The target was bacterial ribosome-binding factor A.

Target sequence: MFNRSEKVAEAIHELVSGLIVKGMKDPRIGFITITGVKVTDDIRQATIYYTVMGDDEARVSTARGLASATGFLRREIGKQLRLKFAPELHFKYDQSIEYGNRIDQLLKEIETEKGSDD

Starting nanobody, numbered sequentially along the chain: EVQLVESGGGLVQPGRSLTLSCAASGFTDSDYVMGWYRQAPGKQRELVALIQNERIYYADSVKGRFTISRDNAKNSIYLQMNSLRPEDTALYYCAKFKYGYKYYLNPDYAYWGQGTQVTVSS

The predicted pose of the binder on its target:
Amino acid sequence: MFNRSEKVAEAIHELVSGLIVKGMKDPRIGFITITGVKVTDDIRQATIYYTVMGDDEARVSTARGLASATGFLRREIGKQLRLKFAPELHFKYDQSIEYGNRIDQLLKEIETEKGSDD
Amino acid sequence: EVQLVESGGGLVQPGRSLTLSCAASGFTDSDYVMGWYRQAPGKQRELVALIQNERIYYADSVKGRFTISRDNAKNSIYLQMNSLRPEDTALYYCAKFKYGYKYYLNPDYAYWGQGTQVTVSS
């Protein structure tokens, strides 16, 4: 069972993912994945975690595009979720995904070394 | 039904160029993501490039050497491969991703062509 802030977080996750992928044409925004959303108990702030494919330049470019789109996204969230007070949006790059990918790379390197012993 | 047909593969010497083509049919949406993947023998299939409208991504191993492009009038994408190296030897696949929050960029739900072989050797 989800409380209200968790239900709003799930709805924001779904809505923002769709808006970024299909509804926004800003070329600064790369191939982005929303990895999670956390909403405060008073539903006044939402932290939107994301990753983007590419290097540091792609990360910086995407961050600038998201910052520029924040007003539009906040307005759409309030409208489509029928909220009296749309939450403030904070986009945060998901460092935990980046850490996990490094571990996966190390595991692949170990498997390659095992195969080369044949 | 969605159909993807790759062409343009072949045997080339290192340092040479090839252009791959992927002709697509069976869909009308223009916002979809398409891309190129490759698989060398004994390795996992890997992403080479993606294109969606003006968004383009390249794997680090091909950045600066490969160019993806799209011709909407022909329902086709292309991969211009310059400065080819032996490690670029692989079967190259065209992919079209399904639209939708949970299907976006998920290769398990993509449509795939049969592939075209690129071999780079002396």

All structures and changes in binding described here were predicted by computation, not measured.

The first variant carried Asp29Gln in CDR1 and ranked about level with the starting design, which remained the current lead. Asp29 had only grazed target Lys22, and the glutamine made no steady contact, so the charge here appeared to matter little.

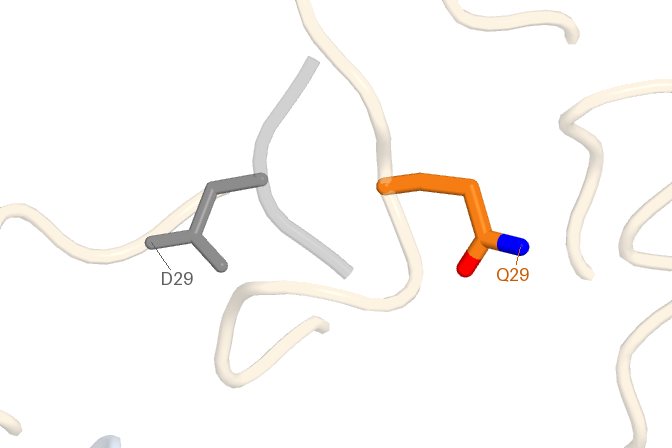
Asp29Gln, with the old side chain gray and the new one orange; target residues, blue in close-ups, were too distant to be drawn. In every panel, a dashed line is a polar contact in that particular model; a bond that most other predictions lack is treated as absent in the text.

Leu50Trp, Tyr99Asn and Tyr104Ile together gave a large predicted loss. In the current lead, Leu50 lay against target Phe31 and Met53, Tyr99 against target Val21 and Lys22, and Tyr104 against the same valine. The variant could not be placed reliably. Crowding by tryptophan or the loss of the tyrosine rings might have been responsible, but these could not be separated.

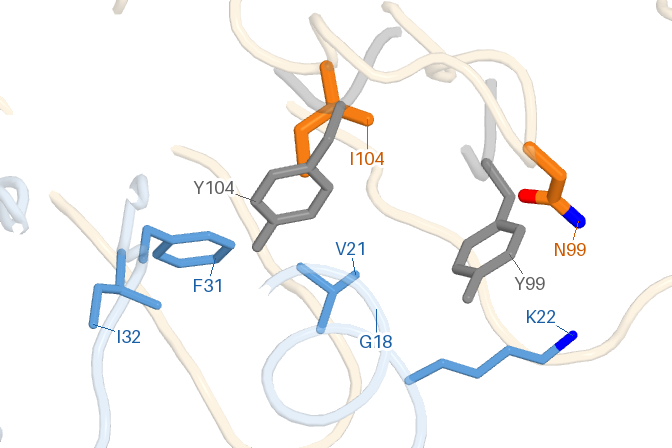
Tyr104Ile and Tyr99Asn laid onto the earlier pose, near target Val21, Lys22 and Phe31.

With Phe97Glu, Lys102Gly and Tyr109Leu, all in CDR3, the nanobody ranked far worse. None of the original residues had steadily touched the target, so direct contacts did not explain the result. The binding mode became uncertain, perhaps because the loop lost internal support.

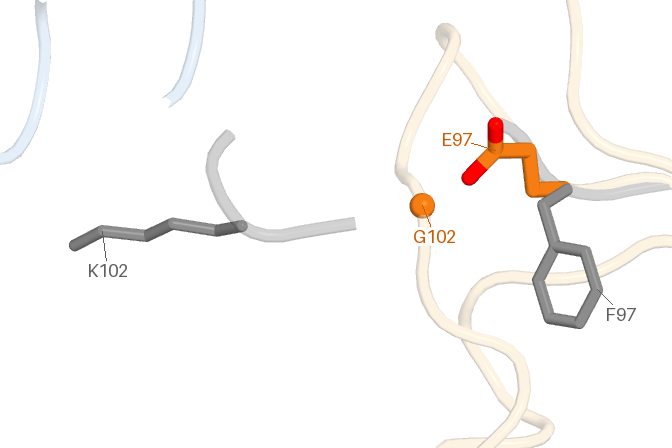
Lys102Gly and Phe97Glu laid onto the earlier pose, with no target residue close enough to draw.

A CDR2 variant combining Asn53Asp, Ile56Tyr and Tyr57Ala came out far behind in the prediction. Asn53 had made no stable contact and Ile56 only brushed target Phe31, whereas Tyr57 covered target Phe31, Met53 and Gly54. Removing that ring was a plausible cause, though it was not tested alone and no dependable pose emerged.

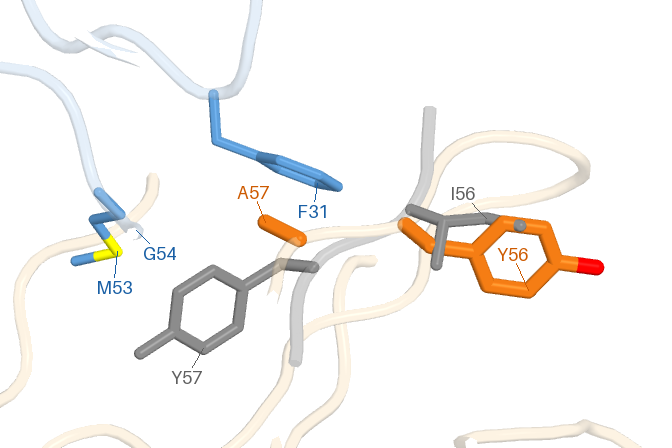
Tyr57Ala and Ile56Tyr beside target Phe31, Met53 and Gly54.

Glu54Lys left predicted binding essentially unchanged and was not kept. A faint contact with target Pro27 disappeared, as did the hydrogen bond from binder Arg55 to the backbone of target Ile20. Tolerance of a charge reversal suggested that this CDR2 position was peripheral.

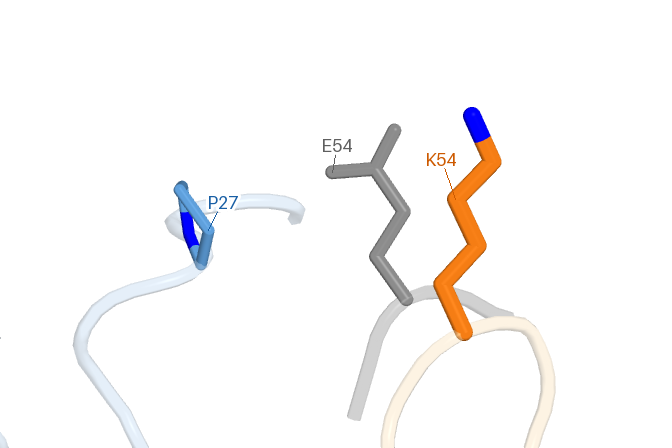
Glu54Lys near target Pro27.

Val33Phe, Asn53Gly and Tyr104Phe made a poorer predicted binder. Val33 in CDR1 had rested on target Phe31 and Tyr104 on target Val21, while Asn53 had no steady partner. The new arrangement was too uncertain to read. A phenylalanine may have been too bulky for the valine's space, but the added flexibility or missing hydroxyl could also have contributed.

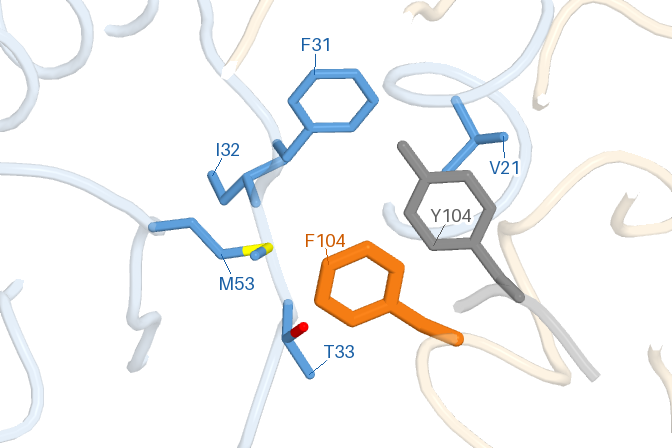
Tyr104Phe laid onto the earlier pose, with target Val21, Phe31, Ile32 and Thr33.

The variant with Tyr57Asn, Tyr99Leu and Tyr104Phe ranked worse than the current lead. Asn57 retained target Phe31 and Met53 but not Gly54, Leu99 let go of target Val21 and Lys22, and Phe104 moved from target Val21 to Ile32, Thr33 and Thr51. In the shifted pose, binder Gln52 and Asn53 gained hydrogen bonds to the target backbone at Ile32 and Val21, respectively. However, binder Tyr101 left target His13 and Glu14, and binder Leu105 left target Phe31. The new bonds apparently did not repay the lost packing.

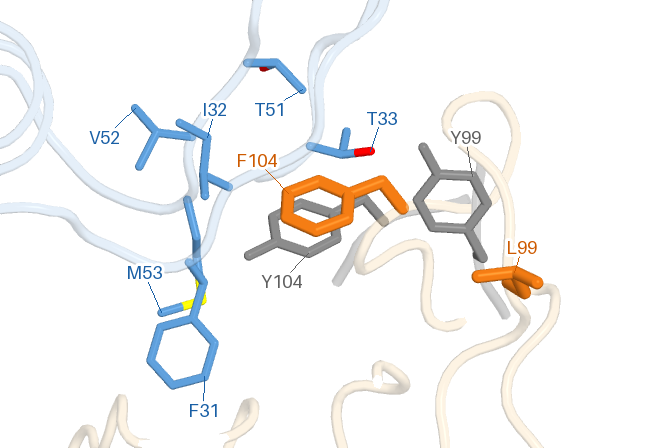
Tyr104Phe and Tyr99Leu, with the old binder laid onto the new pose near target Phe31, Ile32, Thr33 and Thr51.

Arg55Glu alone produced a large predicted loss. This CDR2 arginine had hydrogen-bonded to the backbone of target Ile20, Met24 and Ile29 while lying along Gly30 and Phe31. The glutamate variant had no convincing placement. Arginine can donate hydrogen bonds to backbone carbonyls, whereas a carboxylate cannot and would probably be repelled by them.

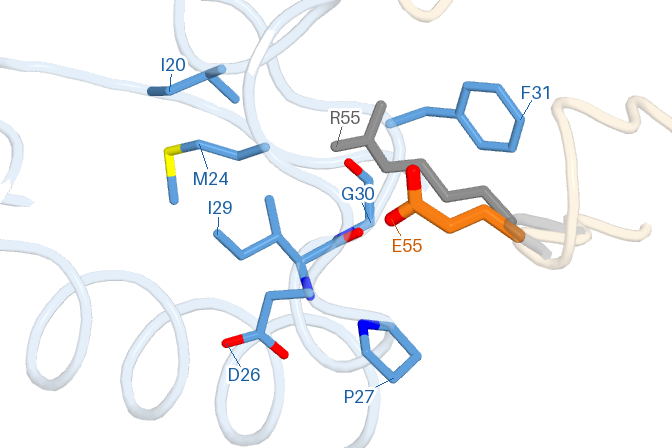
Arg55Glu laid onto the earlier pose, among target Ile20, Met24, Ile29, Gly30 and Phe31.

By the model, Phe97Asn made the nanobody far less likely to bind. Phe97 had no lasting target contact to lose, yet its replacement left the pose unresolved. The ring may have braced CDR3 from within, which would also fit the earlier variant containing Phe97Glu.

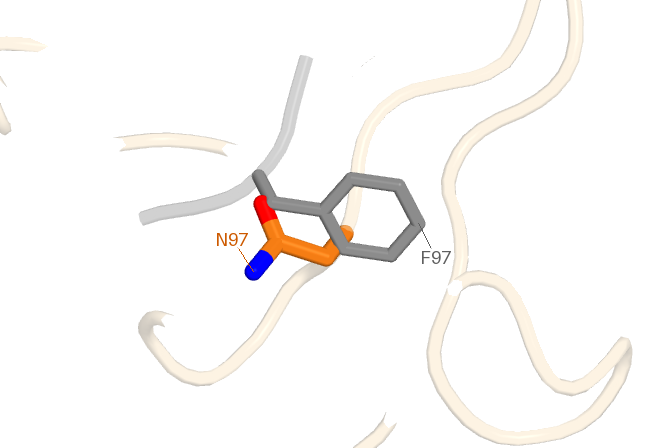
Phe97Asn, with no target residue near enough to be shown.

Glu54Gly came out about even in the prediction, and the current lead stayed. Only the glancing contact with target Pro27 was lost. As with lysine, the result implied that the glutamate contributed little.

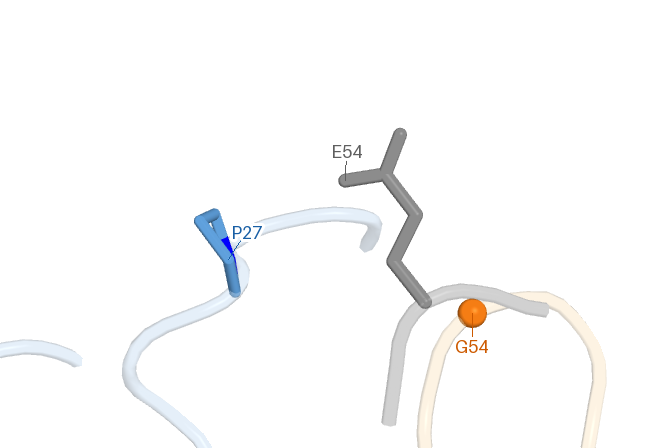
Glu54Gly beside target Pro27.

Combining Glu54Gly with Lys102Gly and Leu105Gly ranked far worse. Leu105 had pressed against target Phe31, Lys102 had no regular contact, and the variant's position was unreliable. Since Glu54Gly alone had been neutral, the CDR3 glycines were the likelier cause, through lost hydrophobic packing or a looser loop.

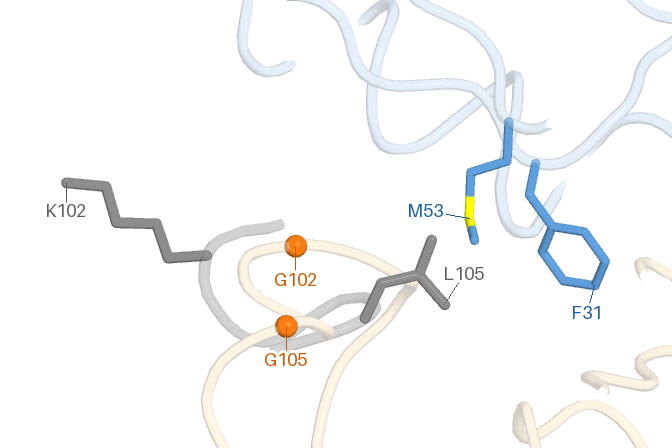
Leu105Gly and Lys102Gly laid onto the earlier pose, with target Phe31 and Met53.

Ile51Met, Arg55Tyr and Leu105Asn fell far behind in the prediction. All the original residues had met target Phe31, Ile51 only marginally, and no trustworthy pose remained. Tyrosine probably could not reproduce the arginine's backbone bonds, and asparagine put a polar group where leucine had faced an aromatic ring, but neither effect was isolated.

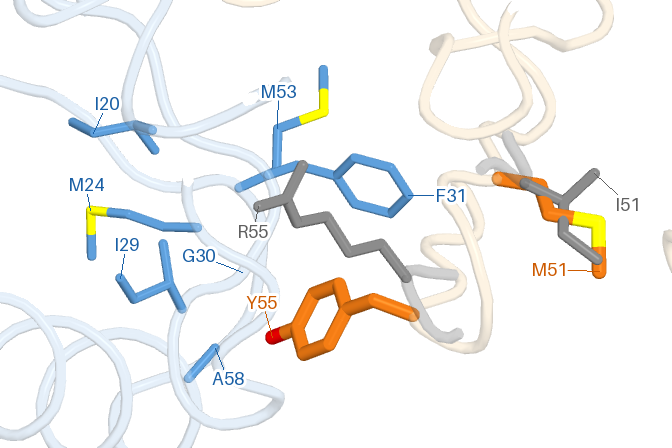
Arg55Tyr and Ile51Met near target Ile20, Met24, Ile29, Phe31 and Met53.

Asp31Trp, Arg55Thr and Tyr57Leu yielded a much poorer predicted binder. Binder Asp31 had merely skimmed target Lys22, but the other mutations removed both the arginine that bonded to the target backbone and the ring over target Phe31, Met53 and Gly54. Those losses seemed the likelier explanation, although the new contacts could not be established.

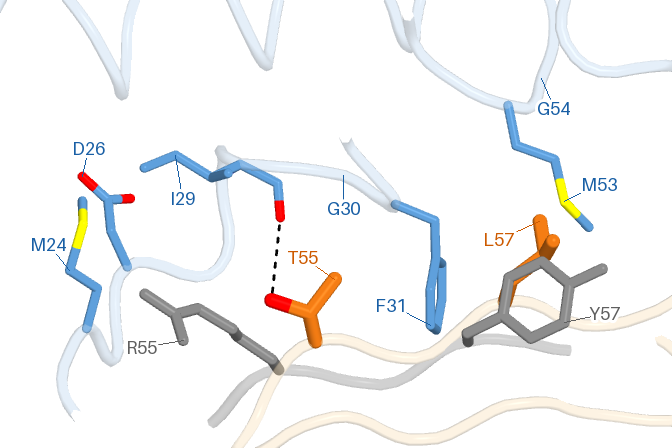
Arg55Thr and Tyr57Leu with target Met24, Ile29, Phe31, Met53 and Gly54.

Arg55Val on its own ranked worse. Valine still lay against target Gly30 and Phe31, but the backbone hydrogen bonds were gone and the pose moved. The retained packing may explain why the predicted loss was milder than with glutamate.

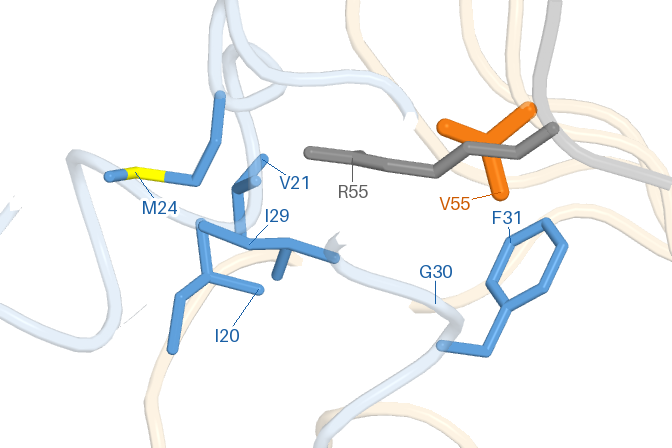
Arg55Val among target Ile20, Met24, Ile29, Gly30 and Phe31.

Ile56Leu, Tyr99Asp and Leu105Val together came out ahead in the prediction, and this variant became the current lead. Where Tyr99 had leaned on target Val21 and Lys22, Asp99 formed a salt bridge with that lysine. Val105 preserved the hydrophobic contact with target Phe31, and Leu56 touched that ring as lightly as isoleucine had. The charge pair was the most visible change, but the gain could not be assigned to one mutation.

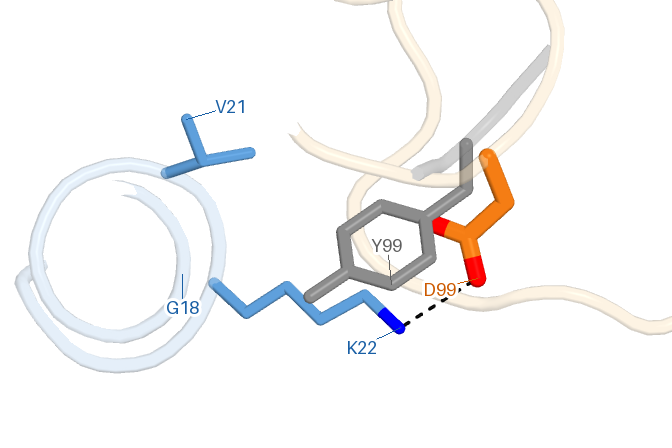
Tyr99Asp beside target Gly18, Val21 and Lys22.

Adding Tyr101Trp gave a predicted gain and was carried forward. In the current lead, Tyr101 had sat against target Glu14 and Ser17; tryptophan kept both and also reached Gly18. Glycine leaves an open patch on a helix surface, which the broader indole ring probably covered better.

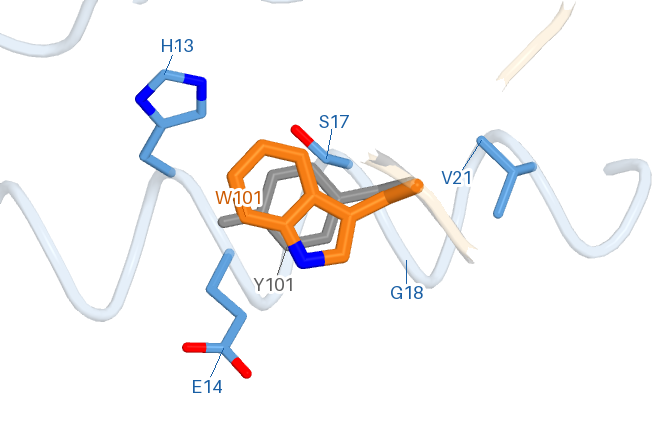
Tyr101Trp with target His13, Glu14, Ser17, Gly18 and Val21.

On that background, Tyr104Gly ranked far worse and was dropped. Tyr104 had spanned target Val21 and Phe31, whereas glycine scarcely reached target Thr33. Binder Val105 also lost its contact with Phe31, suggesting that the tyrosine both covered hydrophobic surface and held its neighbour in place.

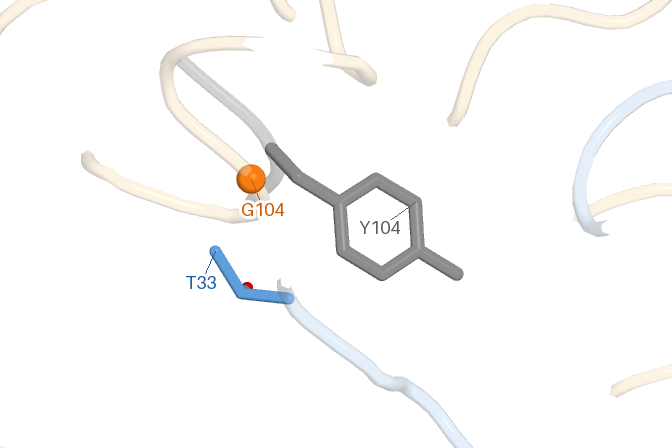
Tyr104Gly, with the old binder laid onto the new pose near target Thr33.

The best design carried Ile56Leu, Tyr99Asp, Tyr101Trp and Leu105Val. It ranked far better than the start, with moderate confidence in its predicted interface.

Final sequence: EVQLVESGGGLVQPGRSLTLSCAASGFTDSDYVMGWYRQAPGKQRELVALIQNERLYYADSVKGRFTISRDNAKNSIYLQMNSLRPEDTALYYCAKFKDGWKYYVNPDYAYWGQGTQVTVSS

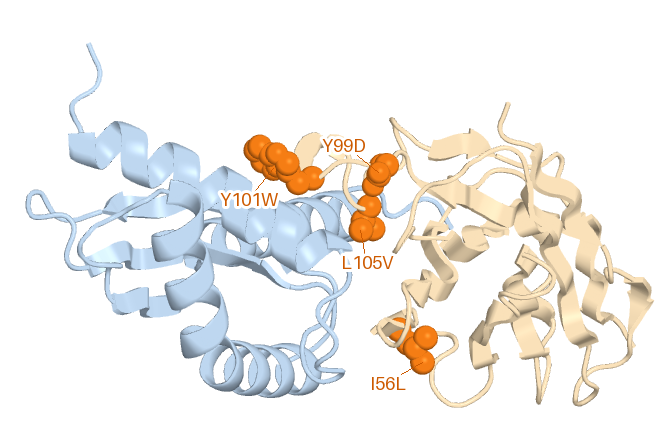
The final complex, with the target pale blue, the binder pale orange and side chains that differ from the start as orange spheres.

Overall, the predictions favored a binder that surrounded target Phe31 and nearby Met53 with nonpolar surface: aliphatic side chains at binder positions 33, 50 and 105, and tyrosines at 57 and 104. They also favored arginine at binder position 55, as a long hydrogen-bond donor to the target backbone, at Ile29 and Gly30 in the final model. There, binder Gln52 also lay on target Phe31 and bonded to the backbone of target Val21, while framework Lys63 paired with target Asp55.

Along the target helix, the model preferred tryptophan to tyrosine at binder position 101, the only gain traced to a single mutation. Aspartate at binder position 99 belonged to an improved combination, but its salt bridge to target Lys22 was not among the final contacts, so its role was less certain.

The predictions argued against replacing binder Arg55, stripping the side chain from Tyr104, or making Phe97 polar despite its lack of steady target contact. Replacing binder Tyr57 or putting glycine or asparagine at position 105 was also disfavored, though only in combinations. The mutations tried alone at binder positions 29 and 54 made little predicted difference.